# Fitting a nanobody to ribosomal protein uL29

A methionine at the very start of the target chain sits in the middle of this binding site, where the starting nanobody meets it with both its CDR1 and CDR2 loops. The rest of the site is mostly helical, with acidic residues on one side and basic ones on another. The target is the large ribosomal subunit protein uL29 from Candidatus Uhrbacteria.

Target sequence: MKGKELATATSQELSQMLMQQQAELRTFQSQLASNQLSNVRAVRKVRKQIARIQTFLSKKKVTPTTVV

Starting nanobody: QVQLVESGGGSVQAGGSLRLSCVASGDTIFLYVLGWFRQAPGKEREGVAALSRILDDTYYADSVKGRFTVSLDNAKNTVYLQMNSLKPEDTALYYCAAARNILSPFDSLGGYDYWGQGTQVTVSA

Predicted structure:
Amino acid sequence: MKGKELATATSQELSQMLMQQQAELRTFQSQLASNQLSNVRAVRKVRKQIARIQTFLSKKKVTPTTVV
Amino acid sequence: QVQLVESGGGSVQAGGSLRLSCVASGDTIFLYVLGWFRQAPGKEREGVAALSRILDDTYYADSVKGRFTVSLDNAKNTVYLQMNSLKPEDTALYYCAAARNILSPFDSLGGYDYWGQGTQVTVSA
Repeated sequence: MKGKELATATSQELSQMLMQQQAELRTFQSQLASNQLSNVRAVRKVRKQIARIQTFLSKKKVTPTTVV
Repeated sequence: QVQLVESGGGSVQAGGSLRLSCVASGDTIFLYVLGWFRQAPGKEREGVAALSRILDDTYYADSVKGRFTVSLDNAKNTVYLQMNSLKPEDTALYYCAAARNILSPFDSLGGYDYWGQGTQVTVSA
């Protein structure tokens, strides 16, 4: 997903996406340990997406919140 | 929840073209894979084309490769299937499908969480 799409996501949506994609990656890497090399490129792309989500999530945490 | 609504089906002569549309609504930001399936009468539903929003990958069945193109307009939440050089064998009910997972095979029915009602494509000789 591109930055435009992630920029419009709420902090809750980004956290849910992060949790889901990290869980799916862990399961997939466990399956790769049983010699399914065709998906190494997919793992790399998912890791890149996770890092992008974390960046956008971090940007939202530095935005001032006007809560009283 | 997610709703998928297909349109653009119809009747054409062999060699003709059609473009199918599928509009997604609801919690669409979690739809990571979007695909097209088809089912001819008396046959099993089969994968036609798919794309991943995460992997930037596309899938095409061998029988449609080079003739069909899947594309996405993120601004409209709409996935398209451009079908060129249509053959009578392409006659089927075409379904839009979407997945919340990233890593299931693109042509696996069980990998898709949401399905449209289908749009009929009929190709006459």

Residues are numbered sequentially along each chain, without an antibody numbering scheme. Every structure and binding outcome here is computed, and none has been checked by experiment. A script chooses the mutations, always in the nanobody, and each mutant is built on and compared with the baseline, the best design up to that point.

## The helix face from Glu13 to Phe28

We begin with p.Phe30Tyr + p.Leu103His. In CDR1, Phe30 lies against the target's Glu13, Gln16 and Met17. In CDR3, Leu103 rests on the target's Glu24 and Phe28, and its backbone hydrogen-bonds to Glu24.

Predicted affinity increases sharply, and both mutations enter the baseline. Tyr30 keeps the same partners. His103 retains the leucine's contacts, reaches the target's Thr27 and adds a hydrogen bond to Glu24, while nearby Ile102 trades the target's Gln21 for Phe28. A polar ring plausibly suits a spot that is both acidic and aromatic, but the two mutations share the credit.

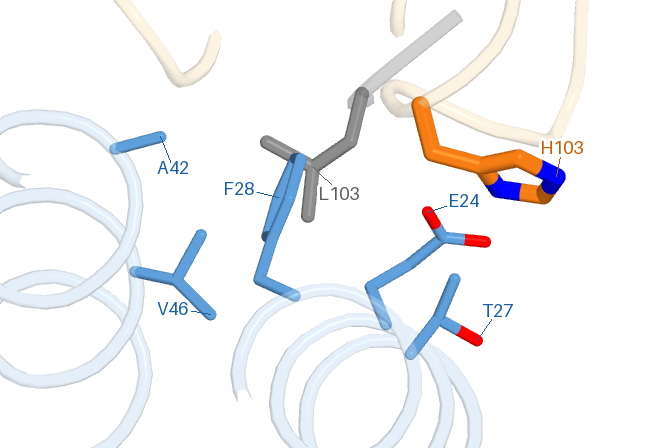
The p.Leu103His site, with the old side chain in gray, the new one in orange, and target residues including Glu24, Thr27 and Phe28 in blue. The close-ups each come from a single predicted structure, whose polar contacts are dashed; the discussion ignores those that don't recur across predictions.

## CDR2 and the basic patch

The mutation p.Asp57Tyr replaces an aspartate that forms a salt bridge with the target's Lys45. Predicted binding is greatly reduced, and the nanobody has no reliable placement on the target. Losing the negative charge is a likely cause, perhaps compounded by the ring's bulk.

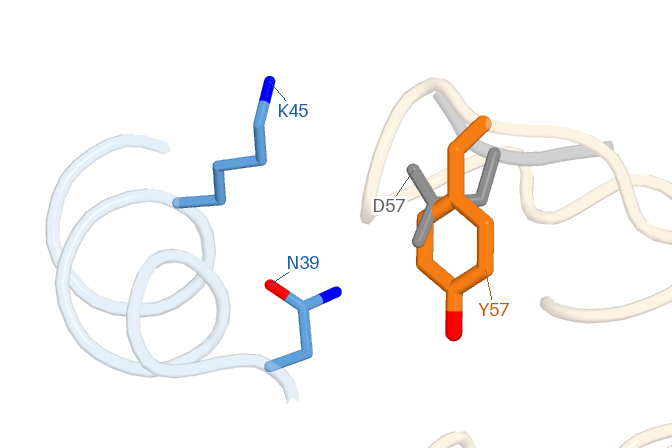
The p.Asp57Tyr mutation beside target Asn39 and Lys45.

At the same position, p.Asp57Glu lengthens the salt-bridging acid by one carbon. Predicted binding is improved, and Glu57 joins the baseline. It keeps the bridge to the target's Lys45 and adds a hydrogen bond to Asn39. Together with the tyrosine result, this suggests that the position favors a negative charge with some reach.

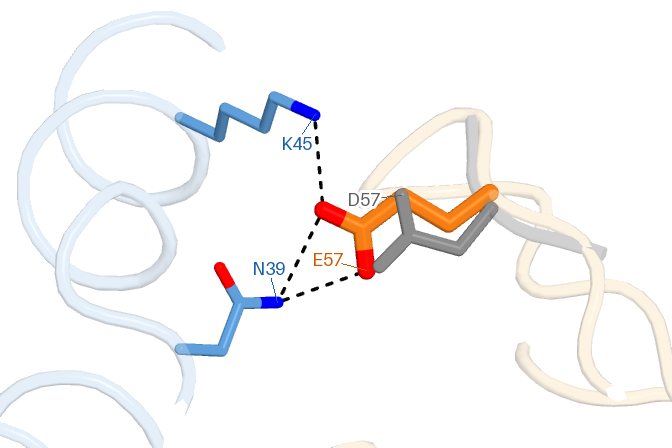
The p.Asp57Glu mutation with target Asn39 and Lys45.

Next comes p.Leu55Tyr + p.Arg100Lys. Leu55 sits against the target's Ala42 and Lys45, with a backbone hydrogen bond to the latter, while Arg100 in CDR3 only grazes the target's Gln16 and Gln20. Predicted affinity decreases steeply, leaving no trustworthy binding geometry. Tyrosine may fit poorly in the leucine's place, though Lys100 could also contribute.

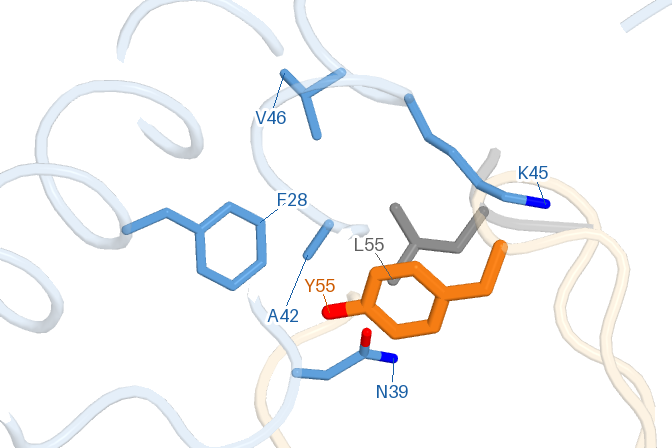
The p.Leu55Tyr site among target Phe28, Asn39, Ala42, Lys45 and Val46.

In p.Ile54Val + p.Leu55Arg, adjacent hydrophobic residues change together. Ile54 contacts the target's Met1, Gln21 and Gln49, and Leu55 covers Ala42 and Lys45. Predicted binding is strongly reduced, and the arrangement of the complex becomes uncertain. Valine offers less surface and arginine brings positive charge toward a lysine, so either could be responsible.

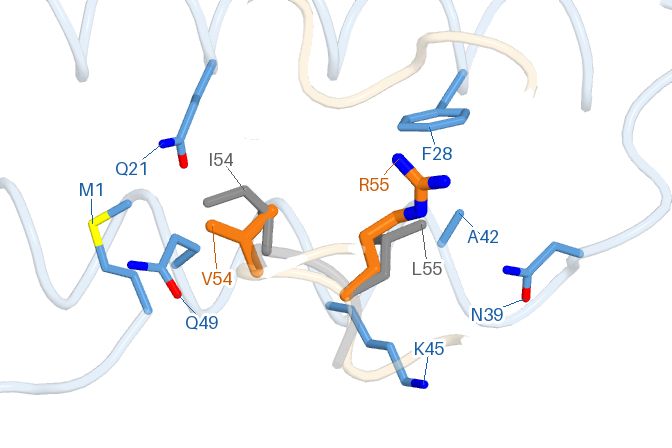
The p.Ile54Val + p.Leu55Arg mutant laid onto the earlier design's pose, near target Met1, Gln21, Ala42, Lys45 and Gln49.

With p.Asp56Glu, the change falls on an aspartate that just brushes the target's Lys45. Predicted binding is essentially unchanged, so the baseline keeps Asp56. The longer glutamate does form a salt bridge with the target's Arg52, and the nanobody's framework residue Asn74 gains a hydrogen bond to the target's Glu5. An exposed ion pair may barely repay the cost of shedding water.

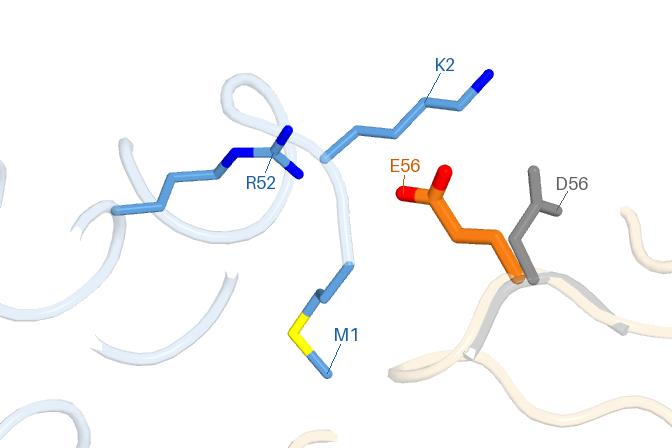
The p.Asp56Glu mutation with target Met1, Lys2 and Arg52.

## CDR1 and the surface around Met17

The mutation p.Tyr32Asn removes a ring that lies across the target's Met1, Gln20 and Gln21 and hydrogen-bonds to Gln20. The result is a large decrease in predicted affinity. Asn32 hardly reaches those residues, and although the backbones of the nanobody's Tyr30 and Arg100 pick up bonds to Gln20, His103 loses its hold on the target's Glu24. The ring seems to help seat the whole interface.

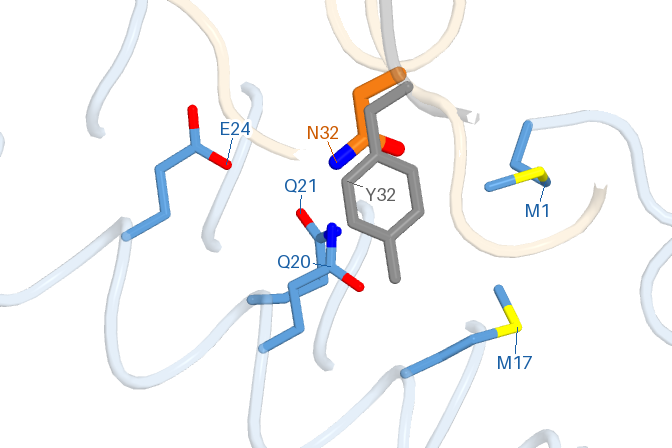
The p.Tyr32Asn mutation near target Met1, Met17, Gln20, Gln21 and Glu24.

Three residues back, p.Ile29Ser changes a side chain nestled against the target's Ala9, Glu13 and Met17. Predicted binding is much reduced, with no dependable docked structure. A small, polar serine probably cannot replace the isoleucine's hydrophobic contact.

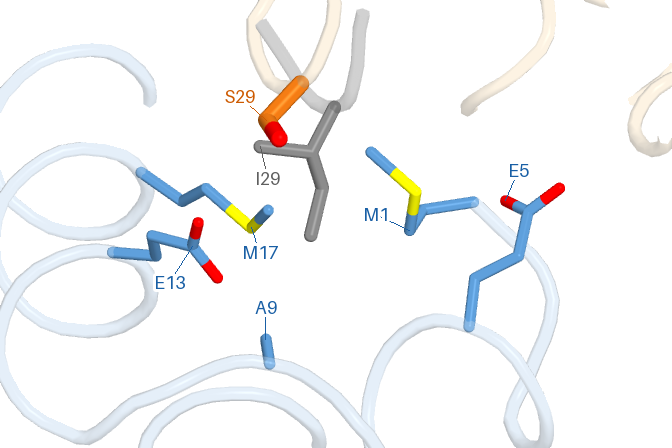
The p.Ile29Ser mutation facing target Met1, Glu5, Ala9, Glu13 and Met17.

The pair p.Ile29Leu + p.Ile102Val alters that same contact with Ala9, Glu13 and Met17, along with one in CDR3. There, Ile102 leans on the target's Glu24 and Phe28 and bonds to Glu24 through its backbone. Predicted affinity decreases markedly, and the model cannot settle on a binding mode. Both swaps preserve hydrophobicity, so shape may matter at one or both positions.

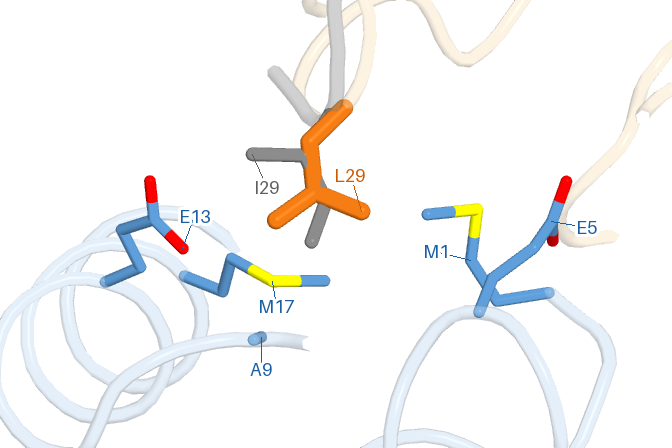
The p.Ile29Leu site with target Met1, Glu5, Ala9, Glu13 and Met17.

In p.Tyr32Lys + p.Ile54Val, both original residues touch the target's Met1 and Gln21. Tyr32 also bonds to the target's Gln20, and Ile54 reaches Gln49. Predicted binding is heavily reduced, and the nanobody's position is poorly defined. Losing the ring fits the asparagine result, but the valine's share is unknown.

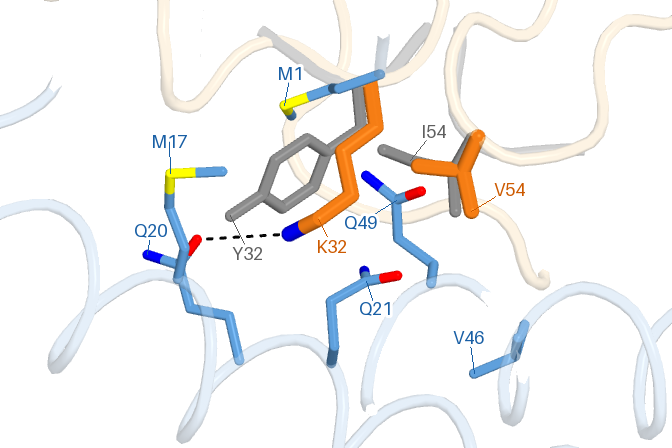
The p.Tyr32Lys + p.Ile54Val mutations around target Met1, Met17, Gln20, Gln21 and Gln49.

The mutant p.Ile29Gln + p.Leu55Thr puts polar residues where Ile29 meets the target's Ala9, Glu13 and Met17, and where Leu55 meets Ala42 and Lys45. Predicted affinity decreases by a wide margin, and no convincing complex emerges. Weakening two separate hydrophobic contacts is a plausible explanation, though their effects cannot be separated.

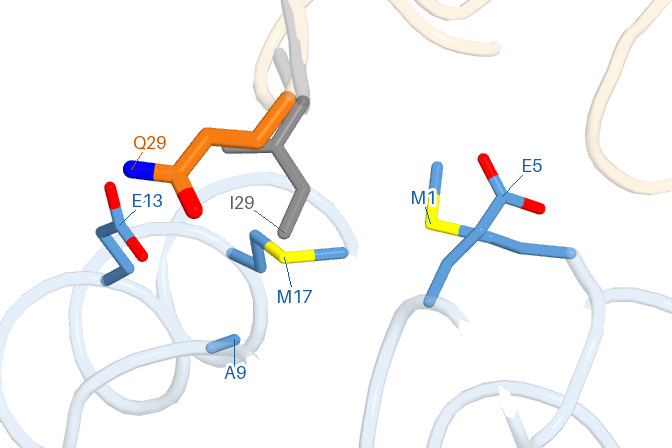
The p.Ile29Gln site, with the mutant laid onto the earlier design's pose, near target Ala9, Glu13 and Met17.

With p.Tyr30Phe + p.Ile102Ser, the ring lying on the target's Glu13, Gln16 and Met17 loses its hydroxyl, and the isoleucine against Glu24 and Phe28 becomes small and polar. Predicted binding is reduced. Phe30 keeps the tyrosine's partners. Ser102 retains the backbone bond to Glu24 and adds another hydrogen bond there, but gives up its packing against Glu24 and Phe28. That looks like a poor trade, although the missing hydroxyl may matter too.

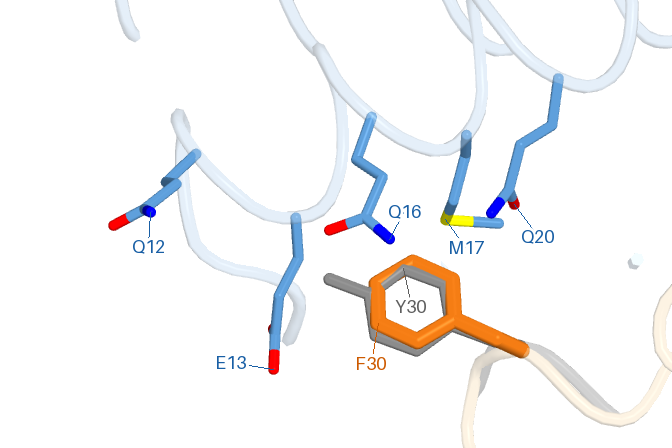
The p.Tyr30Phe site beside target Gln12, Glu13, Gln16, Met17 and Gln20.

## Position 100 and its neighbors at the rim

The mutations p.Arg100Tyr + p.Asn101His affect two peripheral residues: Arg100 skims the target's Gln16 and Gln20, and Asn101 skims Glu24. Predicted affinity decreases substantially. Tyr100 finds no lasting partner, His101 hydrogen-bonds to Glu24, and the nanobody's Ile29 loses contact with the target's Glu13. These small shifts do not explain so large a drop.

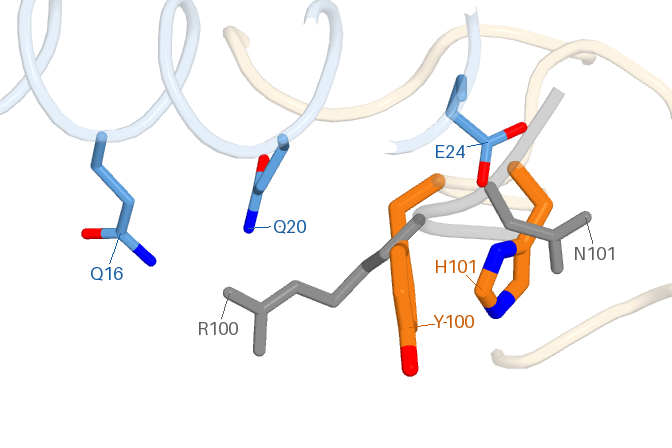
The p.Arg100Tyr + p.Asn101His mutations near target Gln16, Gln20 and Glu24.

Then p.Ile29Trp + p.Arg100Ile changes the isoleucine on the target's Ala9, Glu13 and Met17, together with the arginine at the fringe of Gln16 and Gln20. Predicted binding is sharply reduced. Trp29 keeps the old partners, spreads onto the target's Met1, Glu5, Leu6 and Thr8, and hydrogen-bonds to Glu13. However, the nanobody's Tyr30 loses Glu13, and Ile100 makes no stable contact. The indole may crowd its neighbor, or isoleucine may suit CDR3 poorly. Either way, a larger footprint need not be a better one.

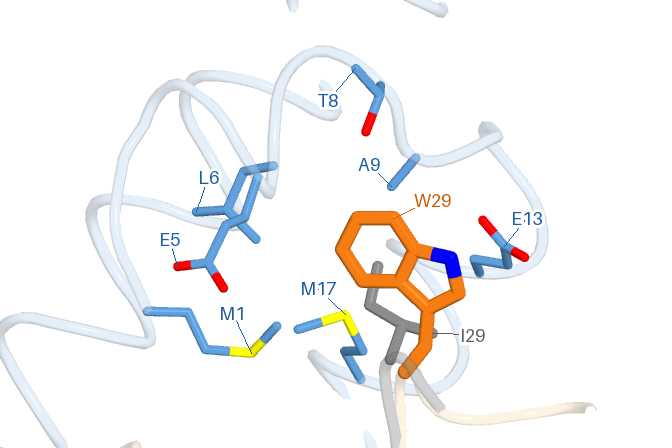
The p.Ile29Trp mutation among target Met1, Glu5, Leu6, Thr8, Ala9, Glu13 and Met17.

In p.Arg100Lys + p.Asn101Phe, the starting contacts are again faint ones, with the target's Gln16 and Gln20 for Arg100 and with Glu24 for Asn101. A large decrease in predicted affinity follows. Lys100 has no consistent partner, and Phe101 settles against Glu24. Meanwhile, the nanobody's His103 loses its backbone bond to Glu24, and Ile54 loses the target's Gln21. A ring at 101 may disturb the loop, which would also fit the histidine mutant, but position 100 changes in both.

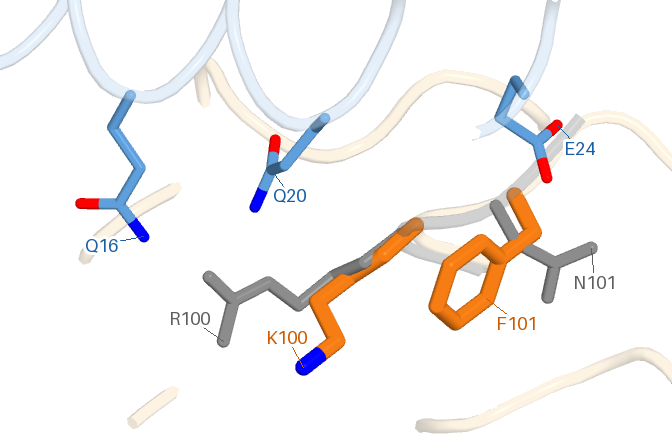
The p.Arg100Lys + p.Asn101Phe mutations beside target Gln16, Gln20 and Glu24.

The combination p.Asp56Glu + p.Arg100Met replaces the aspartate marginally touching the target's Lys45 and the arginine marginally touching Gln16 and Gln20. Predicted affinity increases, and both mutations pass into the baseline. As before, Glu56 pairs with the target's Arg52, and the nanobody's Asn74 bonds to Glu5. Met100 has no persistent target contact. Since Glu56 alone is neutral, the gain seems to involve Met100 or the combination, for reasons the contacts do not reveal.

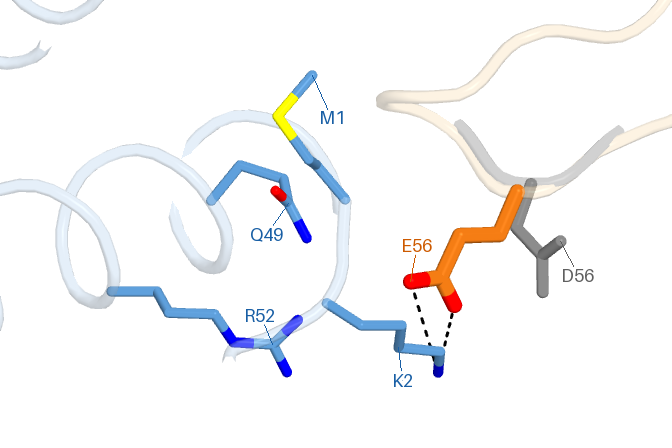
The p.Asp56Glu site with target Met1, Lys2, Gln49 and Arg52.

The mutant p.Met100Arg + p.Ile102Val restores arginine in place of that unengaged methionine and trims the isoleucine on the target's Glu24 and Phe28. Predicted binding is about the same, and the baseline stands. Arg100 also stays largely clear of the target, while Val102 preserves the isoleucine's packing and backbone bond. This tempers any claim for Met100. It also suggests that valine is tolerated at 102, making Leu29 the likelier cause of the loss with p.Ile29Leu + p.Ile102Val.

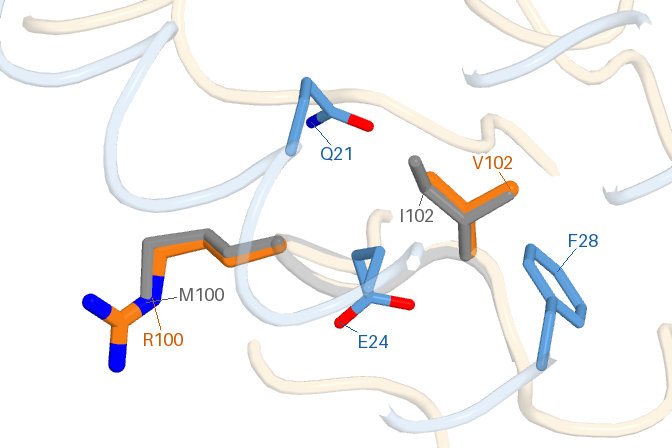
The p.Met100Arg + p.Ile102Val mutations with target Gln21, Glu24 and Phe28.

## The CDR1 tyrosines

With p.Tyr30Leu + p.Tyr32Leu, two rings become aliphatic. Tyr30 covers the target's Glu13, Gln16 and Met17, while Tyr32 now covers Met17, Gln20 and Gln21 and hydrogen-bonds to Gln20. Predicted binding is greatly reduced. Leu30 shifts from Glu13 to Gln20, bonding there through its backbone, and Leu32 keeps only its packing with Gln20. Farther away, the nanobody's Glu56 loses the target's Arg52, and His103 loses its packing against Glu24. Hydrophobicity alone apparently cannot stand in for these broad, flat side chains.

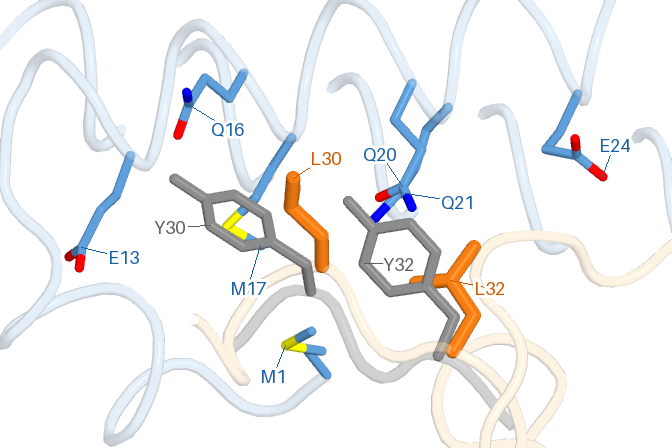
The p.Tyr30Leu + p.Tyr32Leu mutations near target Glu13, Gln16, Met17, Gln20 and Gln21.

In p.Tyr30Met + p.Leu55Asn, the changes fall on the ring against the target's Glu13, Gln16 and Met17 and the leucine against Ala42 and Lys45. Predicted affinity decreases strongly, and the modelled docking is unreliable. The lost ring, the polar residue at 55 or both could account for it.

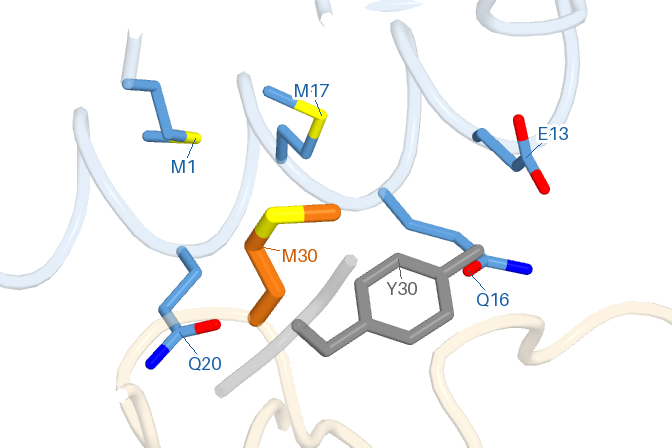
The p.Tyr30Met site with target Met1, Glu13, Gln16, Met17 and Gln20.

## The whole interface

The best design carries p.Phe30Tyr + p.Asp56Glu + p.Asp57Glu + p.Arg100Met + p.Leu103His. Its predicted binding is greatly improved over the starting nanobody, and its interface is modelled with confidence.

Final nanobody: QVQLVESGGGSVQAGGSLRLSCVASGDTIYLYVLGWFRQAPGKEREGVAALSRILEETYYADSVKGRFTVSLDNAKNTVYLQMNSLKPEDTALYYCAAAMNIHSPFDSLGGYDYWGQGTQVTVSA

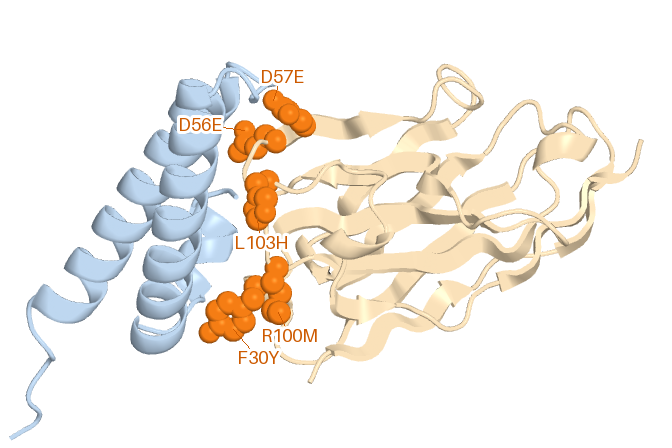
The final complex, with the target in pale blue, the nanobody in pale orange, and side chains that differ from the start as orange spheres.

Along the target's Glu13 to Gln21 stretch, the predictions favor isoleucine at nanobody position 29 and aromatic rings at 30 and 32. Single mutants support Ile29 and Tyr32 most directly. Around the target's Glu24 and Phe28, they favor a branched hydrophobic residue at 102, either isoleucine or valine, and His103, whose benefit is never separated from that of Tyr30.

In CDR2, the favored arrangement keeps hydrophobic Ile54 and Leu55, though these are only ever changed in paired mutants. Arg53, never varied, bonds to the backbone of the target's Met1 and pairs with Glu5. The basic patch favors long acidic side chains. Glu57 is the clearest single gain, and in the final model it engages the target's Asn39, Arg41 and Lys45. Glu56 reaches Arg52 but is neutral on its own.

The predictions argue against shrinking Ile29 or Tyr32 to small polar residues, or giving up the acid at 57. More tentatively, they disfavor polar or bulky replacements at 55 and rings at 101. Above all, they favor preserving the close fit of the existing side chains, since an added hydrogen bond or a wider footprint often brings no predicted gain.